User: What is the target, and where does the binder sit?

Model: It is a four-helix bundle protein from candidate-phyla bacteria. The binder, a nanobody, covers its N-terminal loop and neighboring helix surfaces. All structures and binding outcomes here are predicted, not measured.

User: Here is the target sequence: MAQIVTYRDLVVWQRSVEMVVAIYSLTELFPTAERYGLTAQMRRAAVSVPSNIAEGRRRGSRKEYRQFMLIAYGSGAELETQIEIAKRLSFGDSEHFDKAESLLSEVMRMLNKVLSILRS

And the starting nanobody, numbered sequentially rather than by an antibody scheme: QVQLVESGGGVVQPGRSLRLSCAASGFLFFEFPTGWYRQAPGKQRELVARIDVIEDTINYADSVKGRFTISRDNSKNTMYLQMNSLKPEDTAVYYCAAEIYTGRGKKYNYWGQGTQVTVSS

Predicted complex (target, then binder):
Amino acid sequence: MAQIVTYRDLVVWQRSVEMVVAIYSLTELFPTAERYGLTAQMRRAAVSVPSNIAEGRRRGSRKEYRQFMLIAYGSGAELETQIEIAKRLSFGDSEHFDKAESLLSEVMRMLNKVLSILRS
Amino acid sequence: QVQLVESGGGVVQPGRSLRLSCAASGFLFFEFPTGWYRQAPGKQRELVARIDVIEDTINYADSVKGRFTISRDNSKNTMYLQMNSLKPEDTAVYYCAAEIYTGRGKKYNYWGQGTQVTVSS
Repeated sequence: MAQIVTYRDLVVWQRSVEMVVAIYSLTELFPTAERYGLTAQMRRAAVSVPSNIAEGRRRGSRKEYRQFMLIAYGSGAELETQIEIAKRLSFGDSEHFDKAESLLSEVMRMLNKVLSILRS
Repeated sequence: QVQLVESGGGVVQPGRSLRLSCAASGFLFFEFPTGWYRQAPGKQRELVARIDVIEDTINYADSVKGRFTISRDNSKNTMYLQMNSLKPEDTAVYYCAAEIYTGRGKKYNYWGQGTQVTVSS
């Protein structure tokens, strides 16, 4: 039977969705005053990662695949910065930060590898 | 559509070498954990060598460590198994595989048709 691979089958997509869930869990601990501030910004950056992975894979060309993976990578870097800010403000706790950072690190390493391969 | 096509099998004498190749279409090898499995007559299919997707960590079955080498050429979307110092117990059908997790973590292996390796005098 012929099988078709979609973005849902990509490990990088699956891990990035898990990372988004971890970010939502982490940001739920943030002060209510941040609902429309850092909480919203971090959730938006996090959701952008799997969203752009999916769009790049669906587009079907190597160039577009790379372009959207670059956007996902940039959103991941934005999120890394926001996590650092949240830590310095003492939002959240170490357990939730560790889980979110571990998943994000995994995703970022996979994206970096993919971008390196797709350069040509 | 996913296709995996193995080649390079044959009949060889003990102590000799073979290189298996697997060409893939419908996906890119670096997108998934991938590897080689083998199945001898009357036995269950067993892992031979595997490359993970996160850090490209390679794992070998104990029976082939030091003799077999798995590799990938990402530019050709081809995976290889270099088999040195072949023994009669390496006789099996060798399958190229990609490990794909459908839905929320259910593992499904995509397989090629297999290529026969026979090691005998």

Does E31D+F32L disrupt the predicted association?

Model: In the binder's CDR1 loop, E31 forms a salt bridge with target R57, hydrogen-bonds to Y65 and touches L10, while F32 rests against target V5, D9 and L10. Yes, predicted association is severely disrupted. No reliable pose emerges. Both replacements are smaller and may fail to reach their partners.

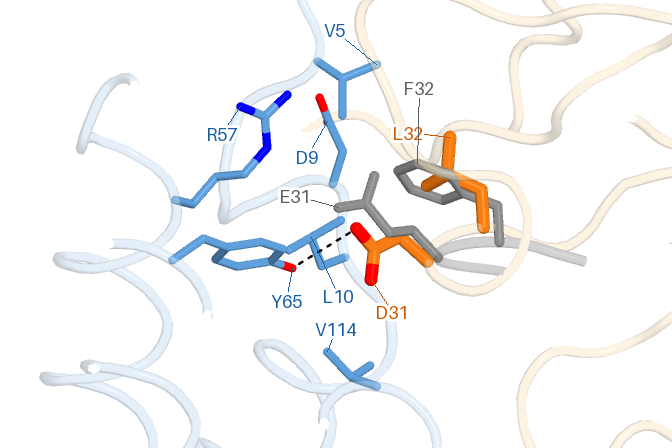
E31D+F32L near target L10, R57 and Y65, with old side chains gray, new ones orange and target residues blue. Throughout, dashed lines are the polar contacts of just the one model drawn; the text follows the consensus of the predictions, so the two can differ.

User: Does E31M+I58T retain, exceed or fall short of the starting design's predicted binding?

Model: E31 pairs with target R57, while I58 in CDR2 has no lasting contact. Predicted binding falls far short. The binder's placement is uncertain, plausibly because methionine offers length without the negative charge that suits arginine.

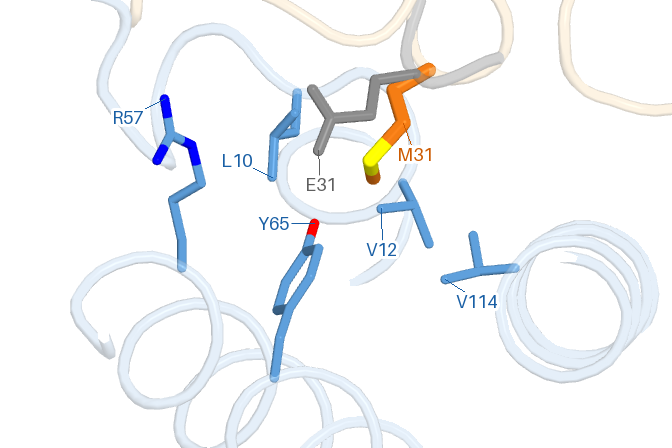
E31M near target L10, R57 and Y65.

User: True or false: P33R+Y110L would cost some binding.

Model: P33 in CDR1 grazes target V11, and Y110 in CDR3 lies against target Q3. True, predicted binding drops. Without a dependable pose, the cause could be lost proline rigidity, lost aromatic contact or both.

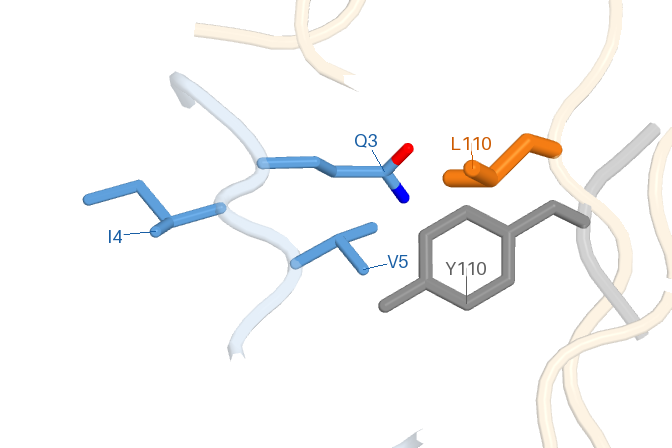
Y110L near target Q3, I4 and V5.

User: Does T102N+Y108N disrupt association?

Model: Within CDR3, T102 brushes target D9 and Y108 has no consistent partner. No, predicted association is essentially unaffected, so the start remains the best design so far. N102 gains a backbone hydrogen bond with target Q14, binder E55 rests against target R109, and binder Y110 hydrogen-bonds to target Q3. Extra contacts evidently need not bring improvement.

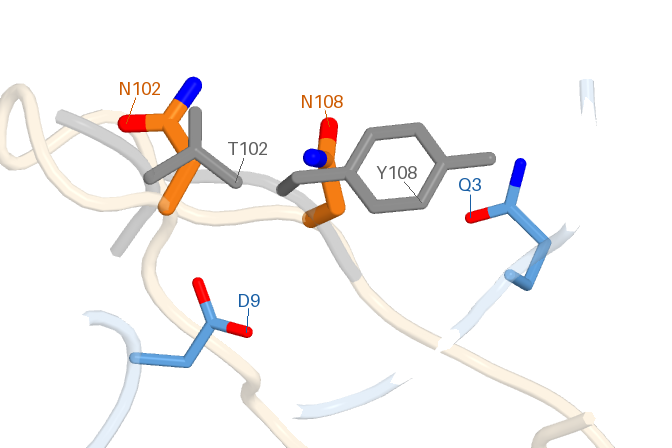
T102N+Y108N near target Q3 and D9.

User: Does E31D+K107S match, exceed or fall short of the start?

Model: E31 engages target R57 and Y65, while K107 in CDR3 makes no stable contact. Predicted binding falls far short, with no trustworthy pose. Aspartate keeps the charge but is one carbon shorter, so this repeated loss suggests that reach matters.

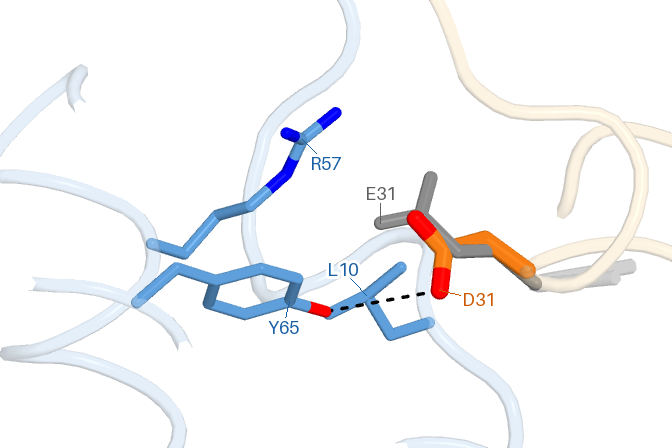
E31D near target L10, R57 and Y65.

User: True or false: F30Y+I100R would weaken binding.

Model: F30 in CDR1 nestles against target V114, I117 and L118, with a backbone hydrogen bond to K113. I100 in CDR3 touches target D9. True, modelled binding weakens. R100 adds a salt bridge with target D9, but Y30 keeps only target I117. The lost contacts may outweigh the bridge, though tyrosine itself need not be responsible.

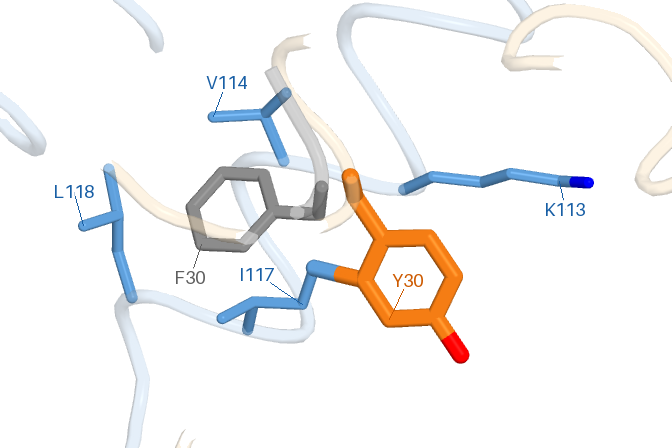
F30Y near target K113, V114, I117 and L118.

User: Would F30E+V53W disrupt association?

Model: F30 covers that hydrophobic patch, while V53 in CDR2 touches target V11 and makes a backbone hydrogen bond to K113. Yes, predicted association suffers greatly, and the pose is unresolved. Burying glutamate is probably costly, and tryptophan may crowd valine's space.

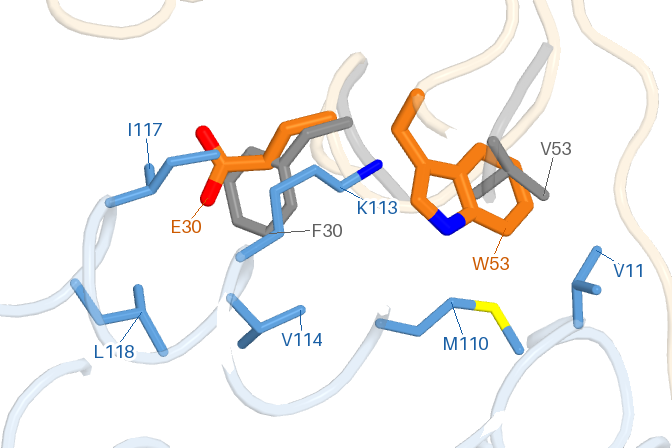
F30E+V53W laid onto the earlier design's pose, near target V11, K113 and V114.

User: How does G26K+L28I compare with the best design so far?

Model: In CDR1, G26 skims target V5 and R57, and L28 skims target Y65. Predicted binding falls far short. No clear pose emerges, and such faint contacts explain little. The loop may need glycine's flexibility, or lysine may repel target R57.

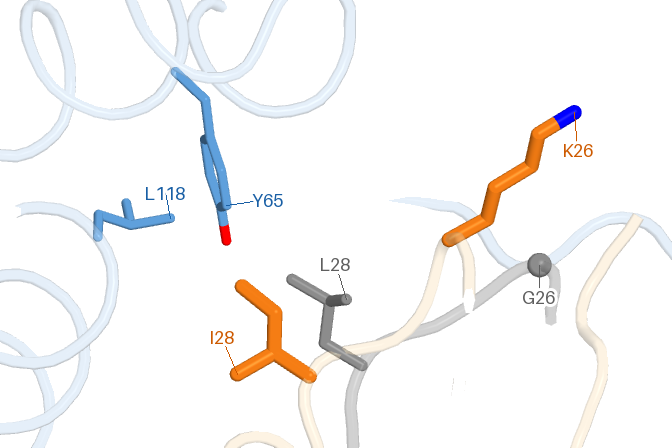
G26K+L28I near target Y65 and L118.

User: True or false: L28R+I54F would sacrifice binding.

Model: L28 lightly touches target Y65, and I54 in CDR2 sits against target E106 and M110. True, the predicted loss is large. The binder cannot be placed reliably. Phenylalanine may fit poorly against the helix, or arginine may disfavor its neighbors.

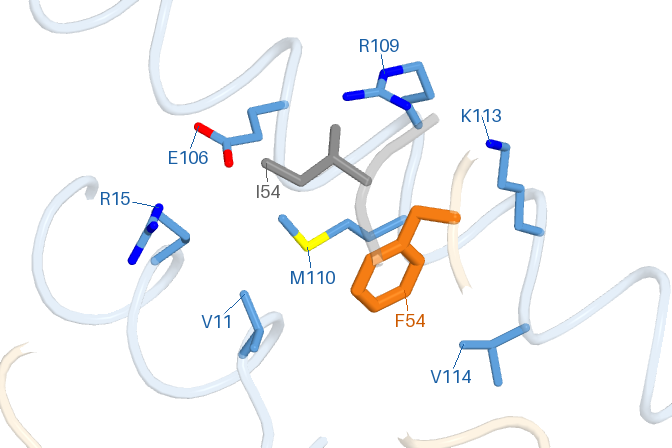
I54F near target E106, R109 and M110.

User: Does Y101T+G103P disrupt association?

Model: In CDR3, Y101 makes a backbone hydrogen bond to target Q14, which G103 only grazes. No, predicted association improves, and both substitutions carry forward. T101 keeps that bond, which needs no aromatic ring, and P103 meets target R8. Proline may also steady the loop, though neither substitution is tested alone.

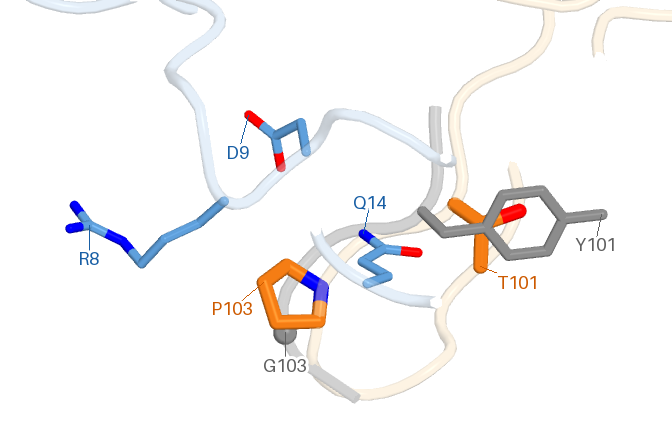
Y101T+G103P near target R8, D9 and Q14.

User: Does adding L28Y+F30Y retain, exceed or fall short of that design's predicted binding?

Model: L28 now rests against target Y65, and F30 still contacts target K113, V114, I117 and L118. Predicted binding exceeds it, and both substitutions stay. Both tyrosines touch target Y65, and Y30 keeps the old contacts except target L118. An aromatic cluster may explain why F30Y fares better here than alongside I100R.

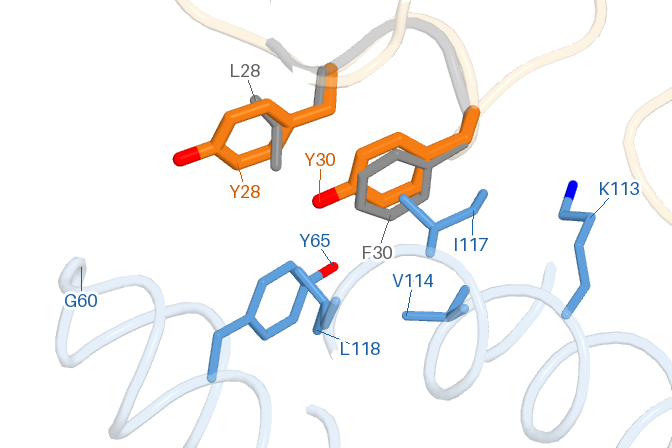
L28Y+F30Y near target Y65, V114 and I117.

User: True or false: T102P+Y108T would cost binding.

Model: T102 brushes target D9 and Q14, and Y108 brushes target Q3. False, predicted binding increases, making this the best design so far. P102 keeps the same faint contacts and T108 has no persistent partner, so contacts do not explain the gain. Proline might help preshape CDR3.

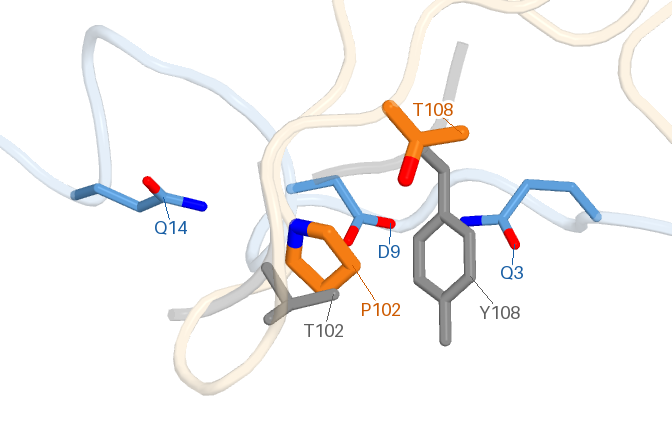
T102P+Y108T near target Q3, D9 and Q14.

User: Is association disrupted by E31L+F32Y?

Model: E31 engages target L10, R57 and Y65, and F32 covers target V5, D9 and L10. Yes, the predicted disruption is severe, leaving no convincing pose. Leucine cannot make glutamate's polar bonds, and tyrosine's hydroxyl may be awkward to bury.

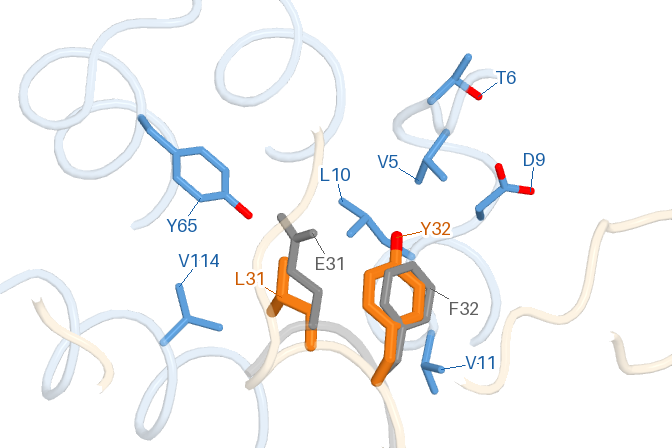
E31L+F32Y near target V5, D9, L10 and Y65.

User: Does Y30F+E55D match, beat or trail the best design so far?

Model: Y30 contacts target Y65, K113, V114 and I117, and E55 in CDR2 leans on target R109. Predicted binding is about equal, so neither substitution is kept. F30 gains target L118 but loses the K113 bond. Binder D55 and I54 lose target R109, while binder E31 adds packing against target Y65. These changes may offset each other, and Y30's hydroxyl appears dispensable.

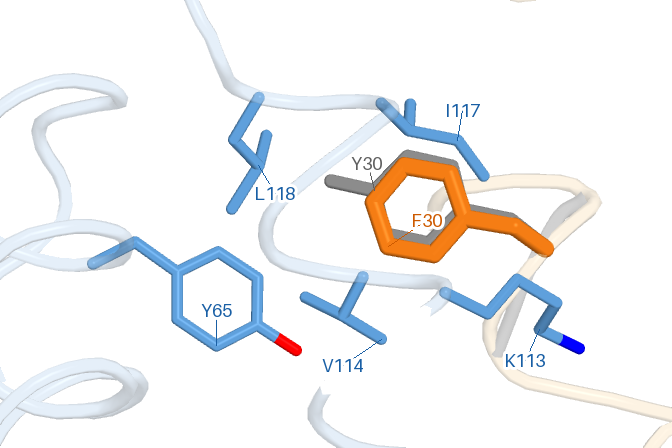
Y30F near target Y65, K113 and L118.

User: True or false: Y28L+P102T would reduce binding.

Model: Y28 lies against target Y65, and P102 skims target D9 and Q14. True, predicted binding drops sharply. L28 shifts to target I117 and L118, while T102's contacts stay faint. Binder V2 replaces F27 against target V5, Y30 loses its bond to target K113, and I54 leaves target R109. This step suggests that Y28, P102 or both help seat the wider interface.

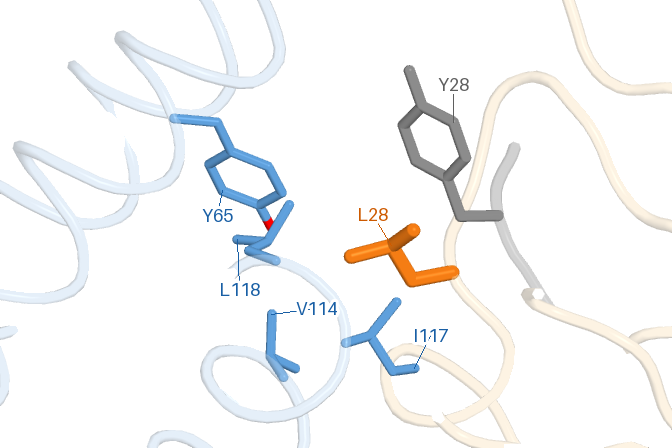
Y28L near target Y65, I117 and L118.

User: Does E31Y+D56L disrupt association?

Model: E31 forms a salt bridge with target R57, as D56 in CDR2 does with target K113. Yes, predicted association is badly disrupted. No pose is well supported, probably because neither replacement can balance those positive charges.

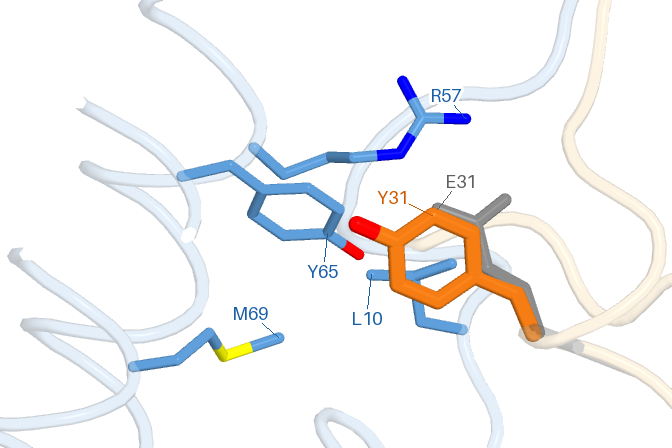
E31Y laid onto the earlier design's pose, near target L10, R57 and Y65.

User: Which design is best overall?

Model: The one carrying L28Y+F30Y+Y101T+T102P+G103P+Y108T, predicted to bind far better than the start, with a confidently modelled interface: QVQLVESGGGVVQPGRSLRLSCAASGFYFYEFPTGWYRQAPGKQRELVARIDVIEDTINYADSVKGRFTISRDNSKNTMYLQMNSLKPEDTAVYYCAAEITPPRGKKTNYWGQGTQVTVSS

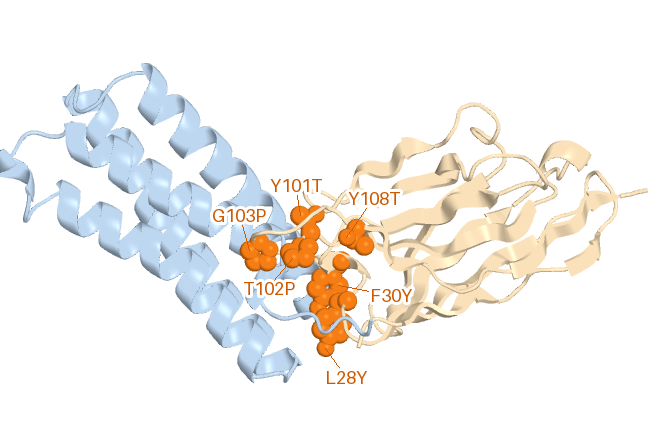
The final complex, with the target pale blue, the binder pale orange and side chains differing from the start as orange spheres.

User: What does this target want from a binder?

Model: The predictions favor glutamate at binder position 31, with the charge and reach for target R57 and Y65. Around it they favor aromatics: Y28 against target Y65, tyrosine or phenylalanine at 30 over target V114 and I117, and F32 against target V5 and L10.

In CDR2, they favor branched hydrophobic V53 and I54 near target M110, and acidic D56 beside target K113. In CDR3, they favor a backbone hydrogen bond from 101 to target Q14, prolines at 102 and 103, and Y110 against target Q3.

Every step pairs substitutions, so individual preferences remain inferences. The predictions argue against charge at 30, bulky rings at 53 or 54 and, most consistently, shortening or neutralizing E31.